# Side-chain replacements in a minibinder against methylmalonyl-CoA mutase

The target was methylmalonyl-CoA mutase.

Target sequence: MAEKIRVLVAKPGLDGHDRGAKVVARALRDAGFEVVYTGLRQTPEEIAEAALQEDVNVVAMSILSGAHPHLFPKVVNLLREKGMDDVLVIGGGVIPEGDIPALKDAGVAAVFTPGTPTGEVVDFIKEHVA

Starting binder sequence: SEIEKRRKKIEKIIMEARELIWDLADKVENGKEEEKEEIIKEIEKMIEYISNLIKLIENDEYFEYDKKILEKDREYFIEEYIKLRQ

A model of the two together, with the target as the first chain:
Amino acid sequence: MAEKIRVLVAKPGLDGHDRGAKVVARALRDAGFEVVYTGLRQTPEEIAEAALQEDVNVVAMSILSGAHPHLFPKVVNLLREKGMDDVLVIGGGVIPEGDIPALKDAGVAAVFTPGTPTGEVVDFIKEHVA
Amino acid sequence: SEIEKRRKKIEKIIMEARELIWDLADKVENGKEEEKEEIIKEIEKMIEYISNLIKLIENDEYFEYDKKILEKDREYFIEEYIKLRQ
């Protein structure tokens, strides 16, 4: 019996550089993952609730607004509050390299930039979700 | 069970709908002025589509969360429709 890895794809707000998230989502589907999009314009609280309601293994967030230093750690903390510490949180978008260590300290498992091959994202998820 | 099979089919439809919703929302936010009338027509179709999905699931408590999300997304498109027609 094959268990599918469920990935919540979240884009807080609607910014103009959404195509990268869709490309990654397609690659995840092609790799056999179950991909769930959030609703439009989701807050961190709504993203964490979506993760609970959809029973996901991974929360993948993409952002271009520069809100990642606050937003990504907030989602991680909210997931912990819901008892979902085993959910893999990954980030993407235009994220300065200097911000990545703090995000990892806060519990973001990996950060992928726009130039990251989609296979690398797929492989990371396979390796870290049992 | 037949209820479980029906729910799984509807879950797939809702997941596909969320992708279509994202696609149109991107077009609304980033569309060109020359596409305005096309976007207005697409919004009208999307509002009807979301309304039909809500009707499909409104009597099954299993979909209560999905209904909330669809209602919020429908409100987004109603607001954008009004803005574009001003």

All structures and binding outcomes here came from computed models of the complex, not from measurements.

## Step 1: Met15 to Leu, Ile21 to Val, Tyr76 to Asp

This variant ranked far worse than the start, which remained the running best. Binder Ile21 and Tyr76 had both rested against target Leu40, with Tyr76 also reaching Leu14 and Arg41, while Met15 only grazed target Val36. The variant could not be placed reliably, perhaps because it offered Leu40 less hydrophobic cover.

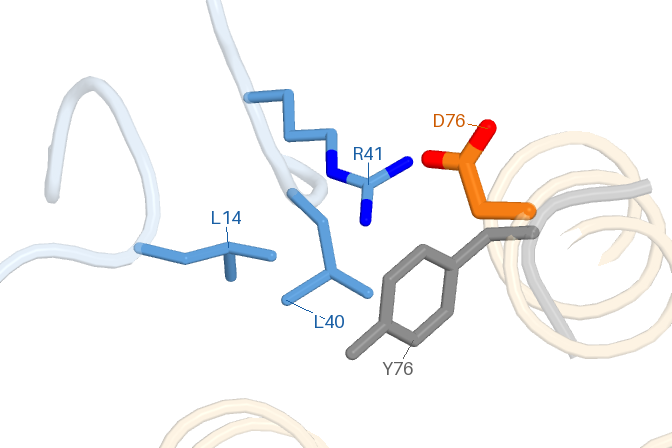
Tyr76 to Asp is shown with the old side chain in gray, the new one in orange, and target Leu14, Leu40 and Arg41 in blue. Only one of the repeated predictions is pictured each time, with dashes for its possible hydrogen bonds; the text counts only contacts that most of the models share.

## Step 2: Arg18 to Thr, Ile69 to Val

The predicted effect was negative, and the pair was dropped. Binder Thr18 still touched target Tyr37 but lacked arginine's hydrogen bond to that backbone and its salt bridge to target Glu54. Val69 met target Thr38. The binder also shifted, its Glu11 taking over target Arg29 from Glu19, so the cause was hard to localize.

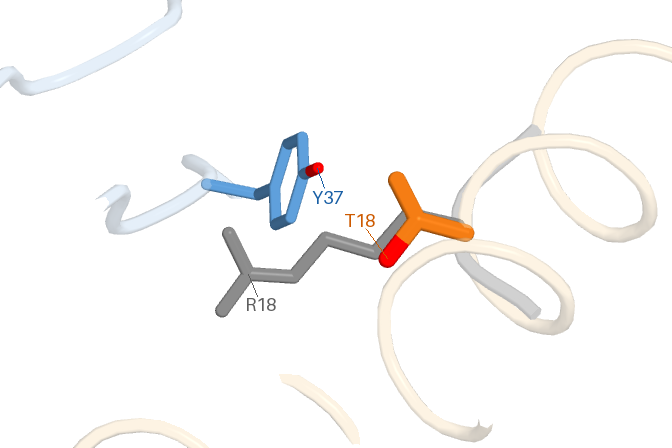
Arg18 to Thr is shown beside target Tyr37, with the old binder overlaid on the new pose.

## Step 3: Asp23 to Tyr, Asp73 to Ile

These replacements underperformed badly in silico and were discarded. Binder Asp23 had paired with target Lys22, and Asp73 had hydrogen-bonded to the backbone of target Leu40. Tyrosine carries no charge and isoleucine's side chain cannot hydrogen-bond, which may explain why no convincing complex emerged.

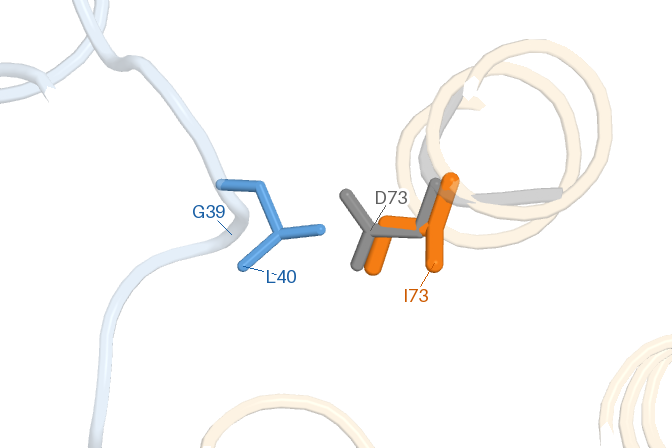
Asp73 to Ile is overlaid on the earlier pose near target Gly39 and Leu40.

## Step 4: Ala25 to Tyr, Tyr65 to Trp

By the model, this design was far less likely to bind, so the start stayed. Binder Ala25 had fitted against target Leu14 and Leu40, and Tyr65 against target Ala50 and Gln53. Both replacements added bulk, making crowding plausible, though there was no dependable structure to check.

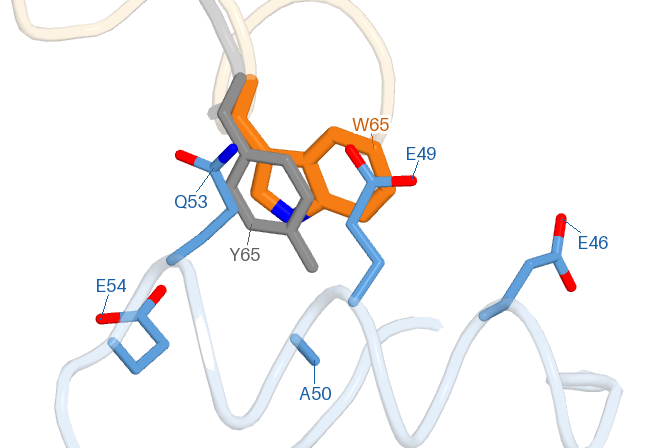
Tyr65 to Trp is overlaid on the earlier pose beside target Glu49, Ala50 and Gln53.

## Step 5: Glu11 to Lys, Met15 to Arg, Trp22 to Asn

The trio was predicted to bind more tightly and became the running best. Two largely idle positions on the binder's first helix gained salt bridges: Lys11 to target Glu54, and Arg15 to target Glu34 and Glu54, despite the target's positive Arg6 nearby.

Binder Asn22 gave up tryptophan's packing against target Val9, Ala10 and Lys11, but kept the contact with Tyr37 and the hydrogen bond to the Thr38 backbone. Better charge matching probably helped, although no single replacement could be credited.

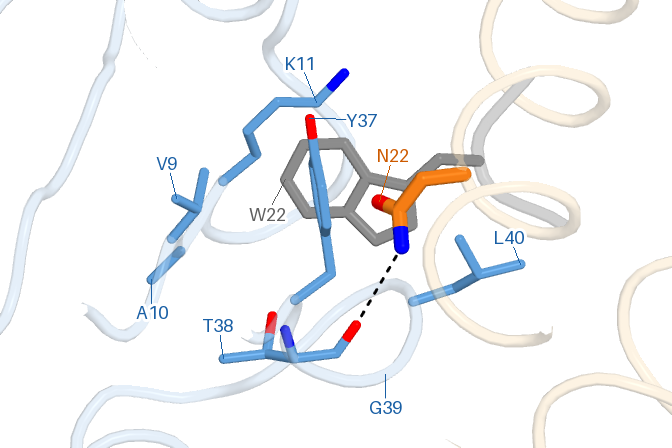
Trp22 to Asn is shown with target Val9, Ala10, Lys11, Tyr37 and Thr38.

## Step 6: Arg18 to Glu, Glu19 to Ser, Tyr65 to Arg

The predicted effect was strongly negative, and nothing was kept. Binder Arg18 had lain against target Tyr37 and Thr38, Glu19 had paired with target Arg29, and Tyr65 had covered target Glu49, Ala50 and Gln53. All three positions changed charge and no reliable arrangement was found, leaving the cause unresolved.

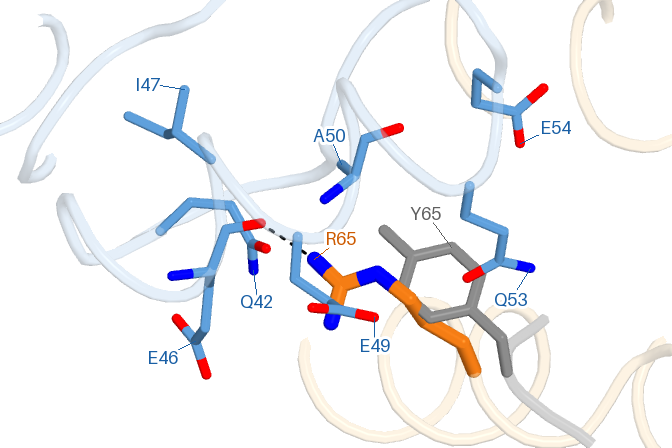
Tyr65 to Arg is shown near target Glu46, Glu49, Ala50 and Gln53.

## Step 7: Lys11 to His, Arg18 to Tyr, Tyr65 to Ser

This set ranked far worse than the running best and was dropped. Mostly neutral histidine would be a poor substitute in the salt bridge from binder Lys11 to target Glu54. Serine offered target Ala50 and Gln53 little surface, and position 18 put a rigid ring where arginine had met target Tyr37. Any of these might explain the uncertain placement.

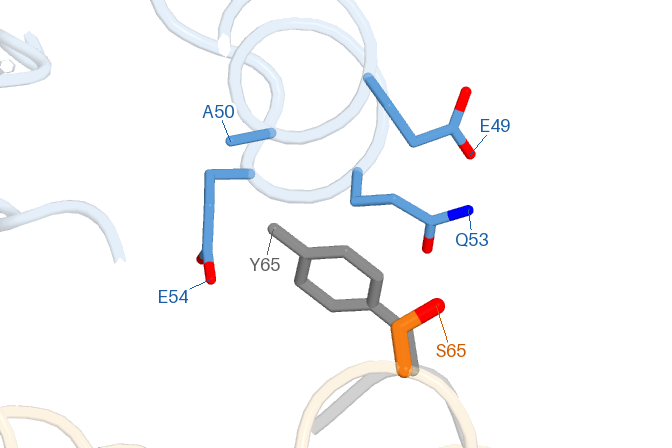
Tyr65 to Ser is overlaid on the earlier pose by target Glu49, Ala50, Gln53 and Glu54.

## Step 8: Glu29 to Gln, Asp66 to Phe

The pair was predicted to bind much more weakly and was not retained. Binder Glu29 had formed a salt bridge with target Arg41, while Asp66 had sat near the like-charged target Glu54. Removing that repulsion might have seemed useful, yet the model could not settle on a complex.

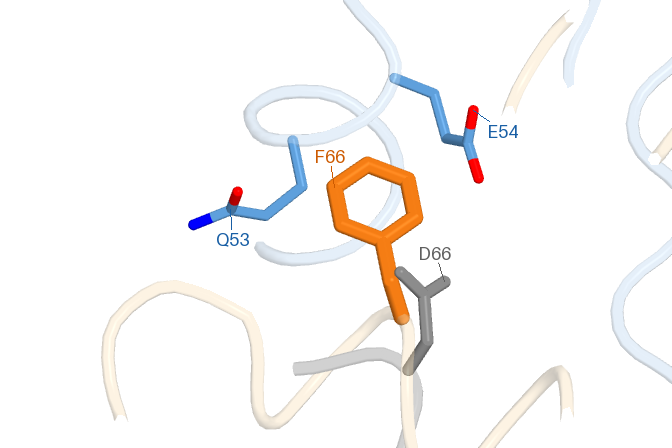
Asp66 to Phe is shown beside target Gln53 and Glu54.

## Step 9: Lys72 to Met, Asp73 to Asn

Binding became far less likely by the model, and the running best stood. Binder Lys72 and Asp73 had hydrogen-bonded to the target backbone at Arg41 and Leu40, respectively, and Lys72 had also paired with target Glu46. Neutral side chains of similar size gave no trustworthy complex, suggesting that charge mattered at one or both positions.

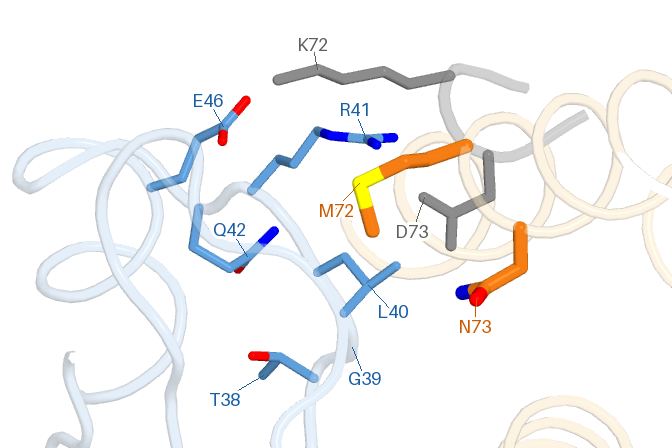
Lys72 to Met and Asp73 to Asn are shown with target Leu40, Arg41 and Glu46.

## Step 10: Tyr65 to Phe, Ile69 to Thr

This design outperformed the running best in silico and replaced it. Binder Phe65, lacking only tyrosine's hydroxyl, kept the ring against the target helix at Glu49, Ala50 and Gln53 and also reached Glu46. Thr69, like isoleucine, only brushed target Gly39 and Gln42, while binder Lys72 gained packing against target Arg41. The binder's third helix may have seated better, through either replacement.

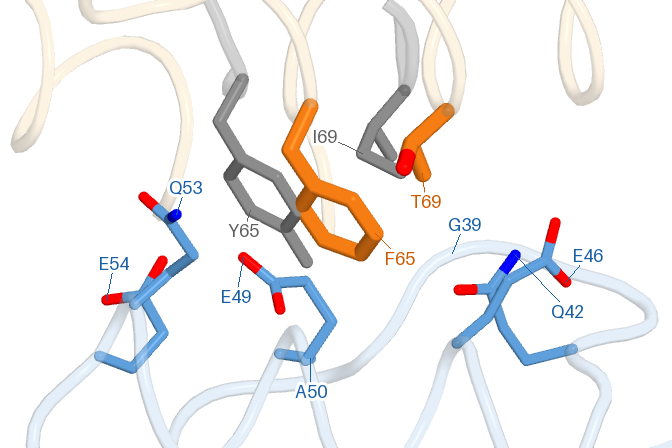
Tyr65 to Phe and Ile69 to Thr are shown with target Gly39, Gln42, Glu46, Ala50 and Gln53.

## Step 11: Arg15 to Val, Glu19 to Asp

A strongly negative predicted effect ruled out this pair. Binder Arg15 had bridged target Glu34 and Glu54, and Glu19 had reached target Arg29. Valine removed one charge and aspartate shortened the reach of the other, possibly explaining the lack of a credible binding mode.

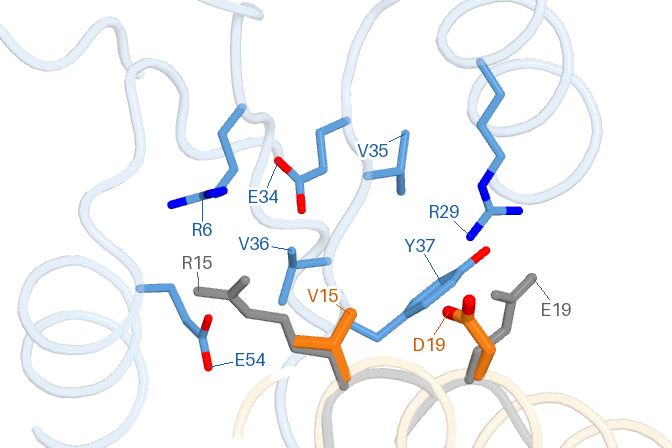
Arg15 to Val and Glu19 to Asp are overlaid on the earlier pose near target Arg29, Glu34 and Glu54.

## Step 12: Arg18 to Leu, Glu29 to Gln

The variant ranked better, and both replacements were carried forward. Binder Leu18 lost arginine's salt bridge to target Glu54 and only skimmed Tyr37, Thr38 and Gly39. Gln29 made no lasting contact, though binder Asp73 gained packing against target Gly39. These contacts did not readily explain the gain. Since Gln29 was tolerated here, Phe66 became the likelier culprit in step 8, albeit in a different background.

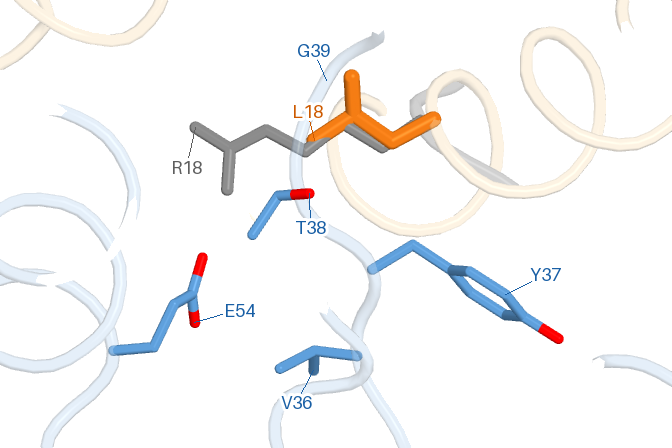
Arg18 to Leu is shown with target Tyr37, Thr38, Gly39 and Glu54.

## Step 13: Lys72 to Tyr, Asp73 to Glu

Much weaker binding was predicted, so neither was kept. Tyrosine could not reproduce the salt bridge from binder Lys72 to target Glu46, and the longer glutamate may have spoiled the hydrogen bond to the target's Leu40 backbone. As in step 9, changing these neighbors left no reliable complex.

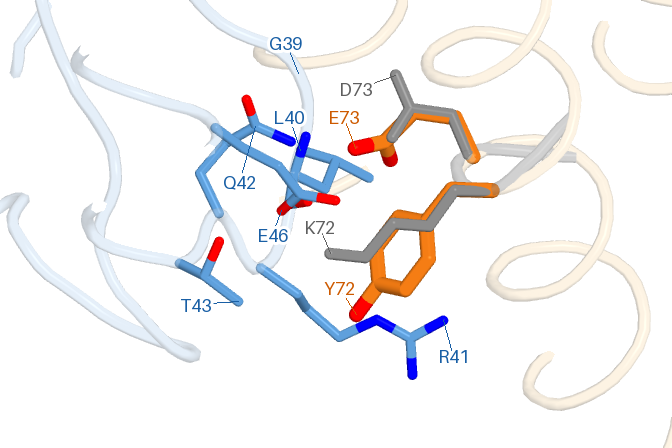
Lys72 to Tyr and Asp73 to Glu are overlaid on the earlier pose by target Leu40, Arg41 and Glu46.

## Step 14: Lys11 to Arg, Phe65 to Arg

This pair ranked about the same, leaving the running best in place. Binder Arg11 touched target Gln53 instead of pairing with Glu54, and Arg65 retained only target Glu49. New contacts may have compensated: binder Leu18 settled against target Thr38, and Asp66 hydrogen-bonded to target Gln53. A ring at position 65 thus appeared dispensable.

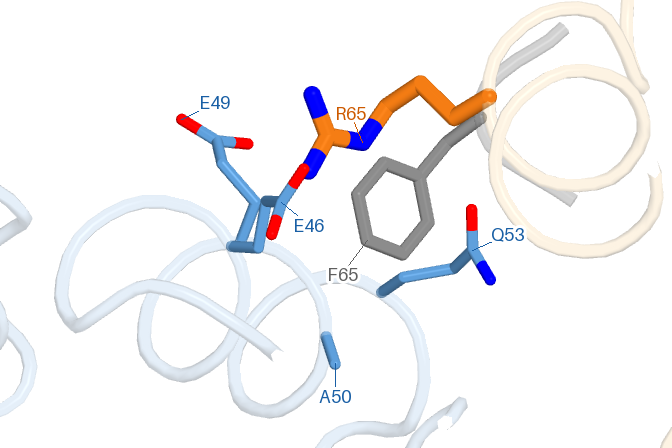
Phe65 to Arg is shown with target Glu46, Glu49, Ala50 and Gln53.

## Step 15: Arg15 to Tyr, Phe65 to Ile

In silico, the design underperformed by a wide margin and was discarded. Binder Tyr15 hydrogen-bonded to target Arg6 and Glu54, but arginine's salt bridges were gone, and Ile65 lost target Glu46 and Ala50. Neutral hydrogen bonds apparently could not offset the lost charge pairing and packing.

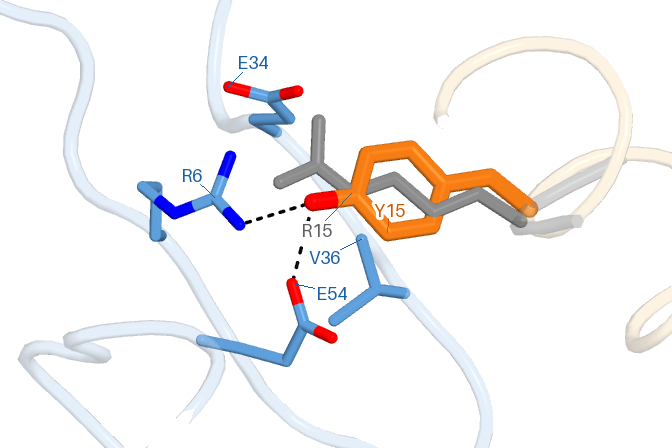
Arg15 to Tyr is shown with target Arg6, Glu34, Val36 and Glu54.

## Step 16: Phe77 to Tyr, Glu79 to Phe

The model made this variant far less likely to bind, and it was dropped. Binder Phe77 had leaned on target Leu40, and Glu79 had paired with target Arg41. Neither new residue held a steady contact, and binder Lys72 and Asp73 lost some packing against the same target loop, suggesting a wider loosening.

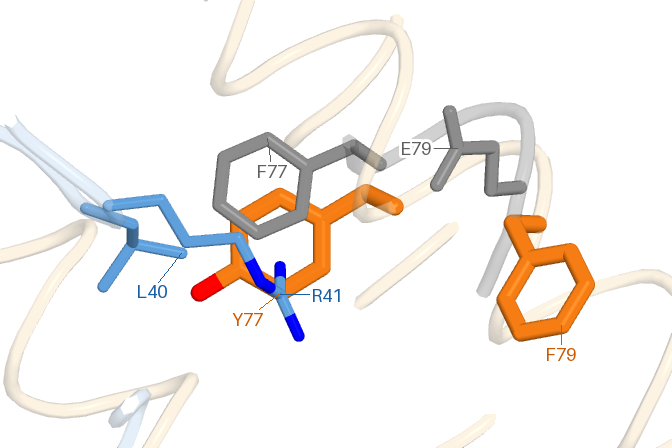
Phe77 to Tyr and Glu79 to Phe are shown beside target Leu40 and Arg41.

## The final design

The best design came from step 12 and ranked far better than the start, with a confidently predicted interface. It carried Lys11, Arg15, Leu18, Asn22, Gln29, Phe65 and Thr69.

Final sequence: SEIEKRRKKIKKIIREALELINDLADKVQNGKEEEKEEIIKEIEKMIEYISNLIKLIENDEYFEFDKKTLEKDREYFIEEYIKLRQ

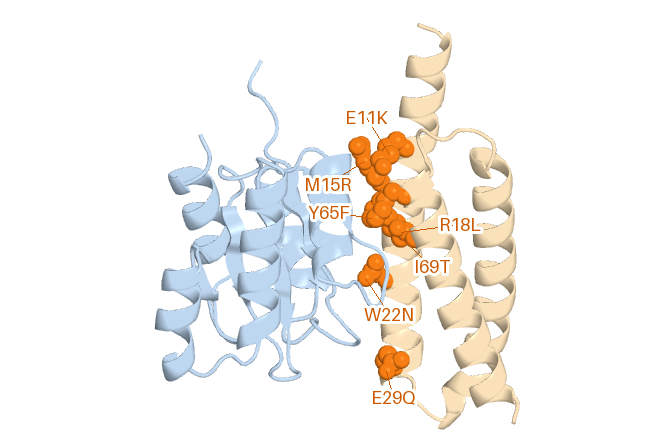
The final complex is shown with the target in pale blue, the binder in pale orange, and side chains changed from the start as orange spheres.

## What the target wants from a binder

The predictions favored hydrophobic cover for target Leu40, supplied by binder Ile21, a small Ala25, Tyr76 and Phe77. Along that loop, binder Lys72 and Asp73 hydrogen-bonded to the backbone, as did Asn22, where a large ring proved unnecessary.

They also favored matched charges: positive binder residues at 15 and 72, and less clearly 11, facing target Glu34, Glu46 and Glu54, and acidic ones at 19, 23, 26 and 79 facing target Arg29, Lys22, Lys11 and Arg41, respectively. Phenylalanine suited binder position 65, though arginine was tolerated alongside Arg11, and position 18 needed no charge.

The models disfavored combinations that removed Arg15, shortened Glu19, disturbed Lys72 and Asp73, or altered the cover over target Leu40. Because replacements always came in groups, each single-position preference remains an inference.